# A nanobody against a bacterial oxidative damage protection protein

The target, a bacterial oxidative damage protection protein: MATLKCSRCGQEREAVTNVAFYTGDVKDKLMANACQVCWDEWIKMQIMIINEYRLNLMDPKTDEFLNKQVLAFFNLDGGAKQASVDYVPPEGAE

The starting nanobody: QVQLQESGGGLVQAGGSLRLSCAASGSIFIIMAMGWYRQAPGKQRELVAAITSFGDTDYANSVKGRFTISRDNAANTVYLQMNSLKPEDTAVYYCNVDVLDDRYGQLSYWGQGTQVTVSS

Modelled complex:
């Protein structure tokens, strides 16, 4: 089994092999960065999220929501967009 | 437990078409994805096509443009339309279903396999 440094726990562990719900770019990121141990933890959280919010698994908005949540869980969402080079602190107001 | 019933294989000439089906039944919490793998003698099992509960699809490069996966969510059934078949598509095709189980997490179930033979 291949190993990787997990983007969530930081430990060198066996990589996840099957990310069933996720395709395309999200699948590629997970396969390259998620260990099986943290994937199993995500699966438990995913079940809880689906049940708590009563998500409709036929709704494309659920797909988008879960994609965002799994990437955030594994620290693969690119971080906050709040840091902007255009932000200028106020000069001292008198 | 989940049971899978596969059908639709057989012998066909090159250039022909087949349609595989796989129906999942039993105690199912959430189906995450359904799909098809194939294995030719002496080779490793490989993904052919998969479709998620959301309708997102994934295909092996060797079958893109020729095979189409679809599902009937009400019947928990997945279909593989195989067009423009080639002798190299000859293999045993296995239905695969990944489920979320609220007690055991992610579980995979496999069909018994159906033979597809493409003669030249």

The site combines helical target residues (K27, W39, I43, Q46, I47, I50, N51, P60, D63) with loop residues (N18, A20, F21, T23, L57, M58, D59). Numbering is sequential along each chain and follows no antibody scheme.

All structures and outcomes here come from computation, not measurement. Each trial makes substitutions in the template, the best nanobody so far, and is compared with it. The starting nanobody has no reliable modelled pose.

## The three binding loops

In trial 1, the variant with F29I, M32I, L100P and G105D will presumably bind more weakly than the template. Neither docks convincingly, so contacts cannot tell us why.

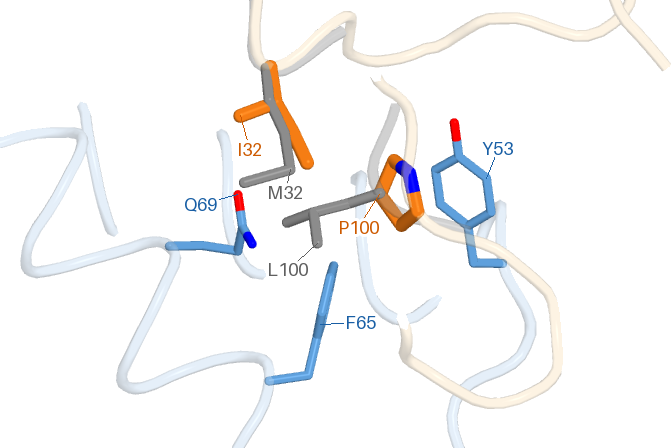
L100P and M32I near target Y53, F65 and Q69, with the old binder laid onto the new pose (old side chains gray, new ones orange, target residues blue). Here and below, any dashes link polar atoms that lie close in one sampled model; some don't hold up in repeat predictions, and the text doesn't count them.

Trial 2 combines I30L, D56N, D58I and L100A, and is predicted to weaken binding. Two acidic side chains leave CDR2, but the placement remains too uncertain to interpret.

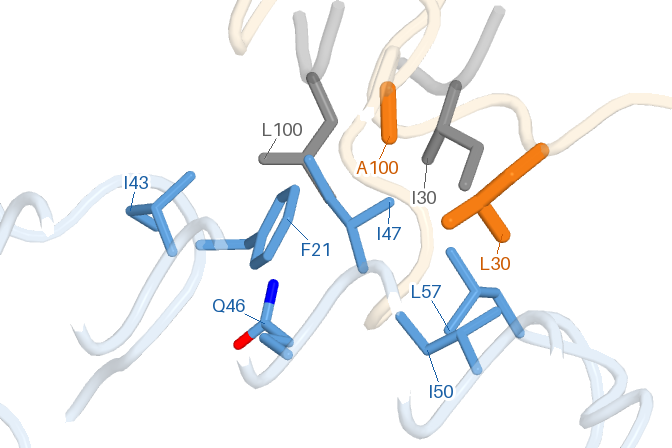
L100A and I30L with target F21, I43, Q46, I47, I50 and L57.

After L100V alone, in trial 3, computed affinity stands below the template's. Valine shortens this CDR3 side chain, and there is still no dependable interface to examine.

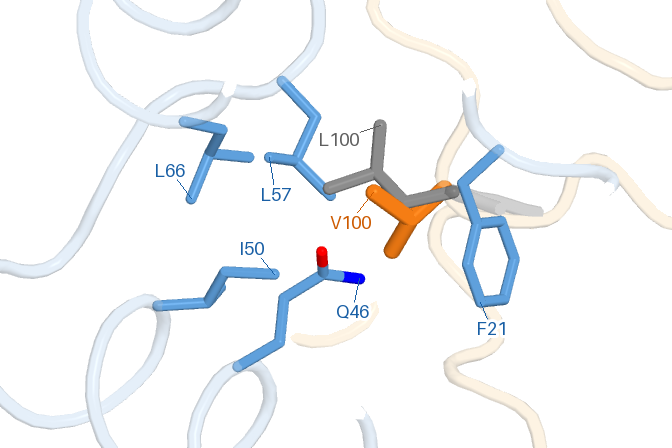
L100V near target F21, Q46, I50, L57 and L66, with the old binder laid onto the new pose.

In trial 4, D102N is expected to make a looser binder. Neutralizing this CDR3 charge does not settle the pose, and the starting sequence remains the template.

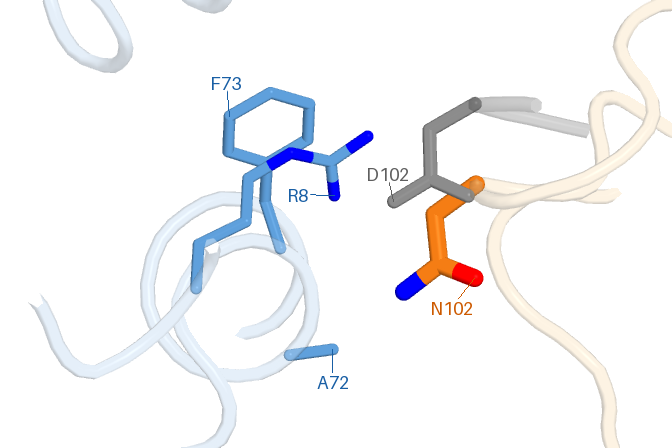
D102N near target R8, A72 and F73, with the old binder laid onto the new pose.

## CDR2 and the target segment from L57 to D63

Trial 5 brings together F29D, F54T, D56R and D102N, and the nanobody is predicted to bind far better. A defined pose emerges. Binder T54 nestles against target F21, M58 and D63, with a hydrogen bond to D63 and a backbone-to-backbone one to L57. Binder R56 hydrogen-bonds to target T23, while N102 only grazes target I47 and N51, and D29 makes no lasting contact.

A small hydroxyl-bearing residue and the loss of a negative charge plausibly suit CDR2's acidic neighbor, though no single substitution can take the credit. All four enter the template.

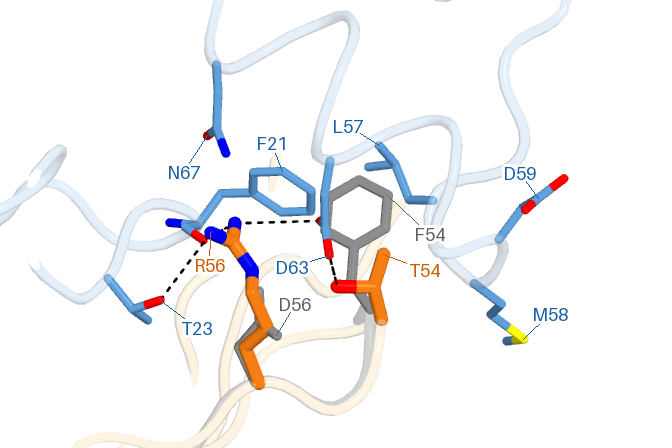
F54T and D56R with target F21, T23, L57, M58, D59, D63 and N67.

The T54S variant of trial 6 is expected to bind more weakly. Serine keeps the hydrogen bond to target D63 and still rests on M58, but loses F21 and the backbone bond to L57. Neighboring binder S53 also loses its bond to the L57 backbone. Threonine's methyl group seems to help seat the whole turn.

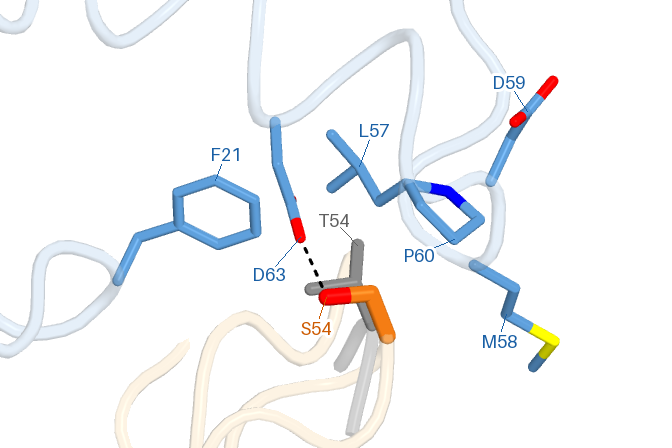
T54S with target F21, L57, M58, D59, P60 and D63.

Trial 7 pairs T54S with L100F and weakens predicted binding. Serine again bonds to target D63, but now leans on P60. At binder position 100, leucine's contacts with target I43 and I47 give way to phenylalanine's with I47, I50 and L57. Other contacts rearrange, with binder T52 leaving target F21 and N73 leaving target M58. The ring evidently does not rescue the serine.

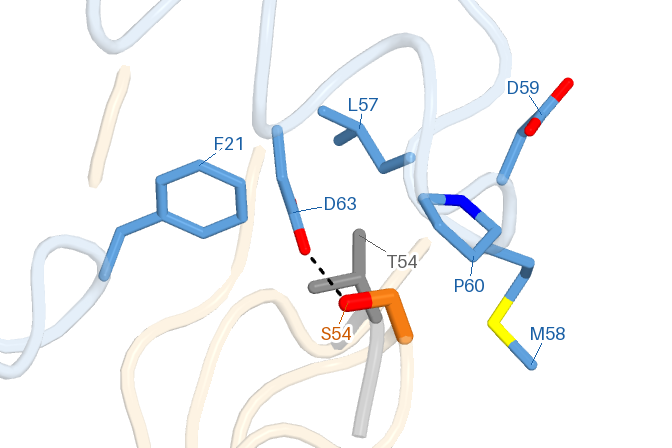
T54S in the double variant, with target F21, L57, M58, D59, P60 and D63.

## The target helix from I43 to N51 and the loop at N18

With I30W and S108Y, in trial 8, modelled affinity rises above the template's. In CDR1, isoleucine reached only target L57, whereas tryptophan also covers I50 and N51. Binder Y108 lies against target N18 and bonds to its backbone, replacing serine's hydrogen bond to that residue, while binder D98 loses its own bond to N18. Both substitutions are carried forward, their shares not yet separable.

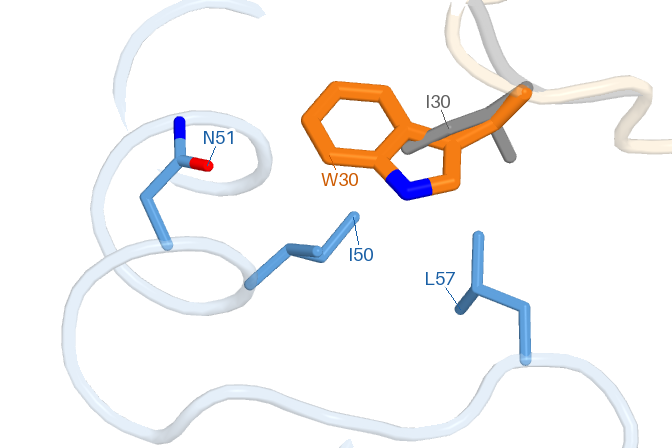
I30W with target I50, N51 and L57.

Trial 9, W30I, is predicted to make a much looser binder. Contact shrinks back to target L57 alone, and binder N102 loses a hydrogen bond to target N51. This isolates the tryptophan's contribution: its broad ring apparently bridges the helix and the adjoining loop as isoleucine cannot.

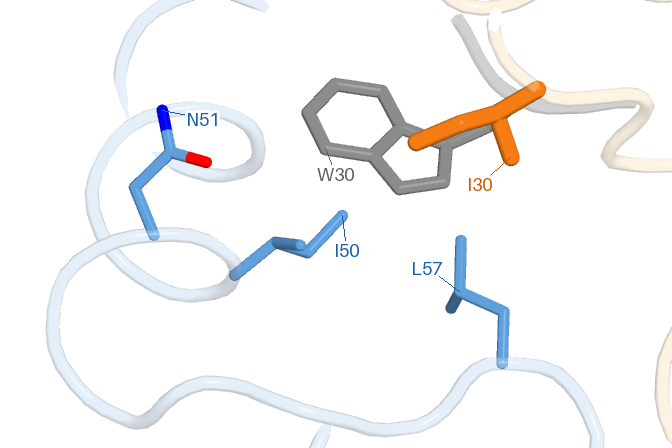
W30I with target I50, N51 and L57.

In trial 10, L100M and Y108S make the nanobody bind worse in the model. Methionine touches target I43 and I47, just as leucine did. Serine largely withdraws from target N18, and binder D98 regains its bond there, while binder A33 and R56 lose their packing on target A20 and T23. This trial alone cannot apportion the loss.

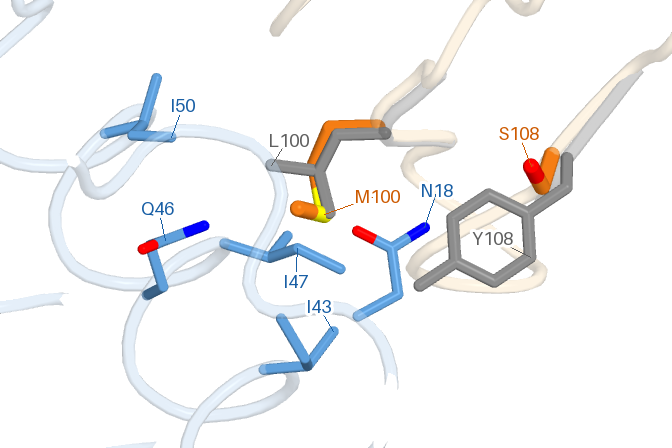
L100M and Y108S with target N18, I43, Q46, I47 and I50.

The L100G variant of trial 11 should, by prediction, bind far more weakly. Leucine sat on target I43 and I47; with glycine, the nanobody no longer docks reliably. Losing that hydrophobic contact, perhaps along with some loop rigidity, is the likely cause.

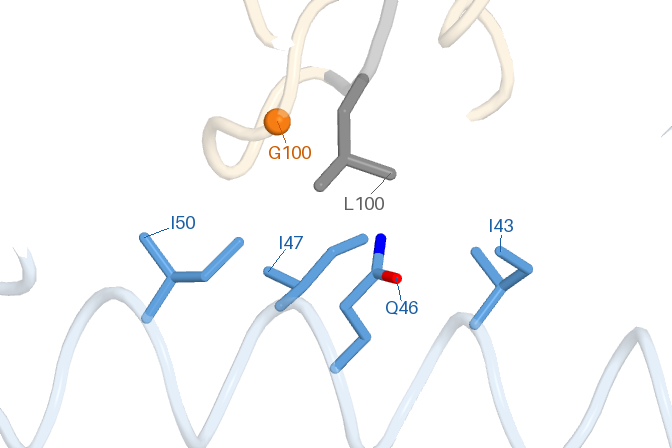
L100G with target I43, Q46, I47 and I50.

Trial 12, Y108S alone, improves predicted binding. Tyrosine's packing and backbone bond at target N18 disappear, as does binder A33's contact with target A20, but D98 recovers its hydrogen bond to N18. That bond may be worth more than anything the tyrosine offered, and serine returns to the template.

The comparison also points to methionine as the liability in trial 10. It reaches the same isoleucines as leucine, but may fit them less well.

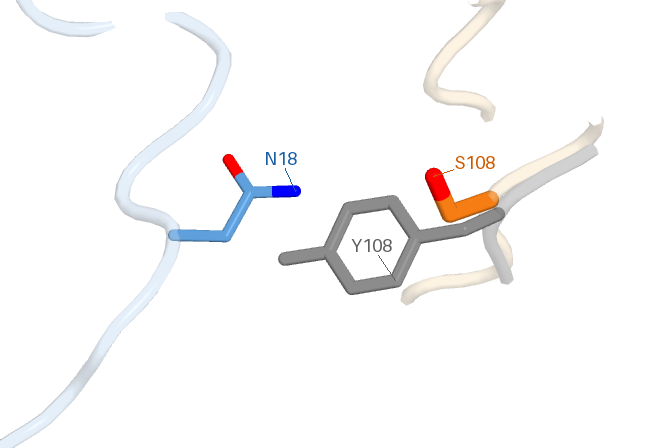
Y108S with target N18.

After D58T and L100Y, in trial 13, computed affinity falls far below the template's, and the pose becomes uncertain. In the template, binder D58 forms a salt bridge with target K27, and L100 rests on target I43, Q46 and I47. Losing the charge pair or crowding the helix with a larger, more polar ring could each be responsible.

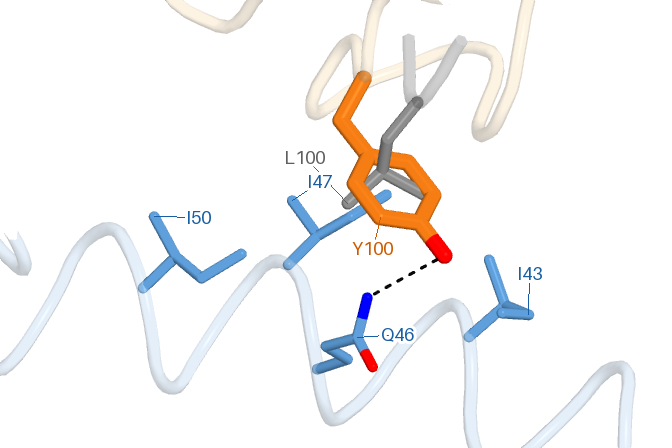
L100Y with target I43, Q46, I47 and I50.

## Around target F21 and the rim of CDR3

In trial 14, M32Y is expected to loosen binding. Methionine lay against target F21 and L57. Tyrosine keeps F21, adds A20, I43 and Q46, and hydrogen-bonds to Q46, but leaves L57. Binder T54 also loses its backbone bond to target L57, so the added contacts may come at the cost of seating CDR2.

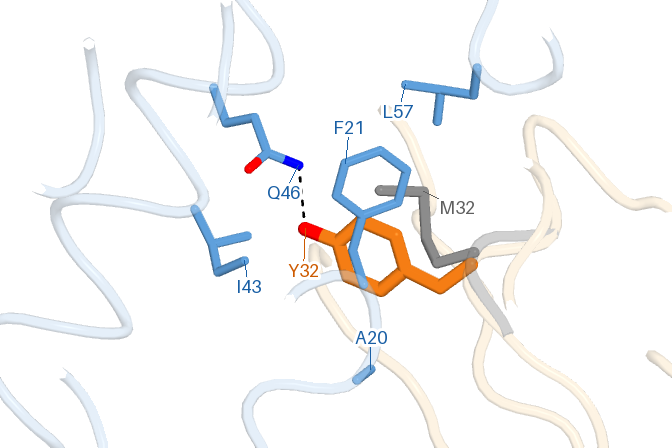
M32Y with target A20, F21, I43, Q46 and L57.

Trial 15, D101I, makes the nanobody bind much worse in the prediction. Both side chains merely brush target I47, so the contacts do not explain it. An effect on CDR3's shape is possible.

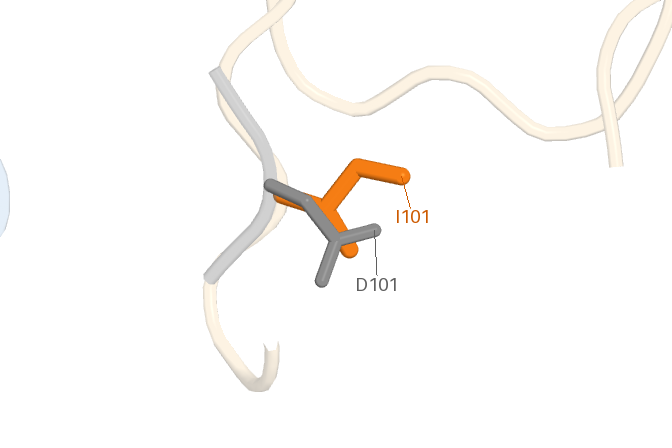
D101I, with no target residue close enough to be drawn.

The variant with T52S and G105H, trial 16, will presumably bind far more weakly. Binder T52 rested on target F21, and G105 lay at the fringe of target I43 and I47; now there is no trustworthy pose. The missing methyl group may matter, or histidine may not fit where glycine did.

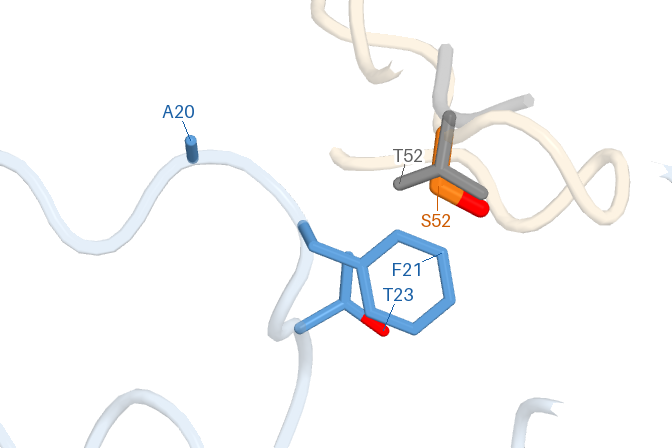
T52S near target A20, F21 and T23, with the variant laid onto the earlier design's pose.

Q106K, in trial 17, sharply weakens predicted binding. Glutamine hydrogen-bonds to target W39 and the backbone of N18, and packs against I43. Lysine only skims target N18, A20 and I43. An amide can both donate and accept hydrogen bonds, which probably suits this spot better than lysine's charged, donor-only tip.

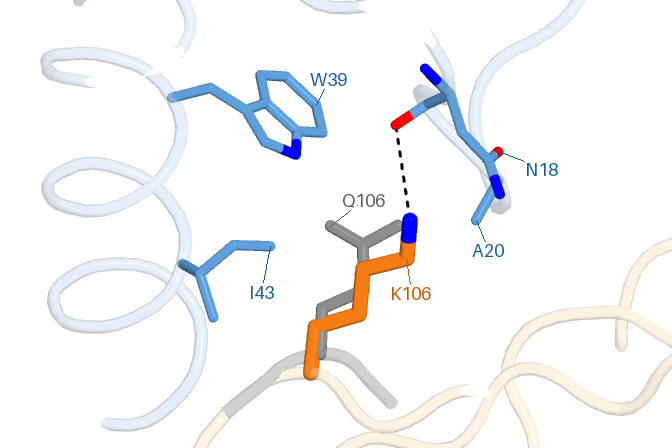
Q106K with target N18, A20, W39 and I43.

## The polar contacts of CDR2

With S53G, R56Q, D58E and D98P, in trial 18, expected affinity drops far below the template's, and the pose is no longer dependable. In the template, binder S53 bonds to the target's L57 backbone, R56 now forms a salt bridge with target D63, D58 pairs with target K27, and D98 engages target N18 and A20. With all four altered, none can be singled out.

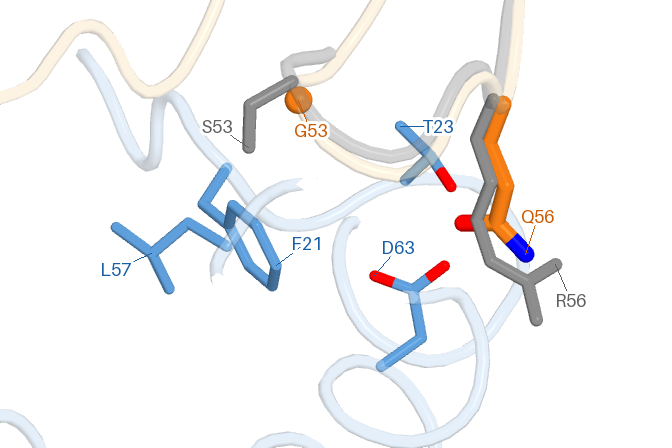
R56Q and S53G near target F21, T23, L57 and D63, with the variant laid onto the earlier design's pose.

Trial 19 combines S53T, T54Q, R56S and S108L, and is predicted to give a much looser binder. T53 touches target L57 and M58 but lacks serine's hydrogen bond. Q54 keeps only target P60 and D63, losing both of threonine's hydrogen bonds. S56 trades the salt bridge to target D63 for contact with T23. L108, like serine, hardly meets target N18, and binder D98 loses its bond there. The combined loss of polar contacts is a plausible explanation.

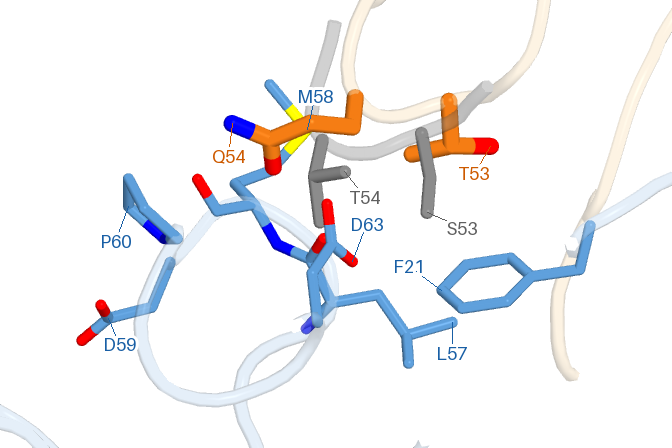
T54Q and S53T with target F21, L57, M58, D59, P60 and D63.

## The resulting interface

The best design is the template from trial 12, carrying F29D, I30W, F54T, D56R and D102N. Its interface is confidently modelled, and it is predicted to bind far better than the starting nanobody.

Its sequence: QVQLQESGGGLVQAGGSLRLSCAASGSIDWIMAMGWYRQAPGKQRELVAAITSTGRTDYANSVKGRFTISRDNAANTVYLQMNSLKPEDTAVYYCNVDVLDNRYGQLSYWGQGTQVTVSS

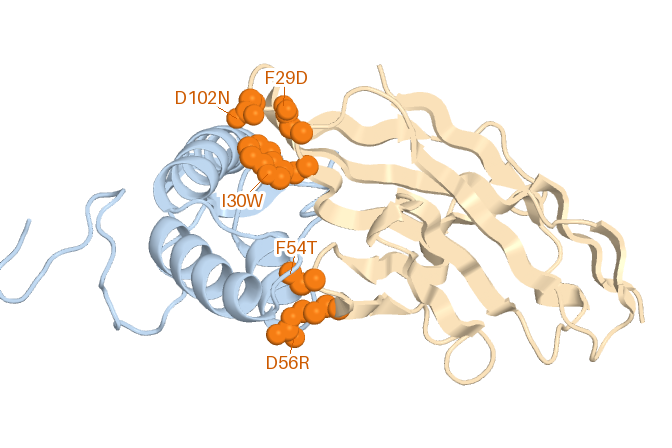
The whole final complex, with the target pale blue, the binder pale orange and side chains that differ from the start as orange spheres.

The predictions favor hydrophobic side chains of particular shapes: binder W30 across target I50, N51 and L57, L100 on target I43, Q46 and I47, and M32 on target F21 and L57. In CDR2 they favor T54, which both packs and hydrogen-bonds along the target segment from L57 to D63. Binder Q106 supplies an amide for target N18 and W39, and a small serine at 108 appears to let D98 reach N18.

The favored design also keeps binder T52 on target F21, S53 on the L57 backbone, N102 on N51, and salt bridges from R56 to target D63 and from D58 to target K27, although their individual worth in this pose is untested.

The predictions argue against shrinking binder positions 30, 54 or 100, and against methionine at 100, tyrosine at 32 or 108, isoleucine at 101 and lysine at 106. Extra contacts appear to be a poor bargain here when they cost an existing hydrogen bond to target L57 or N18.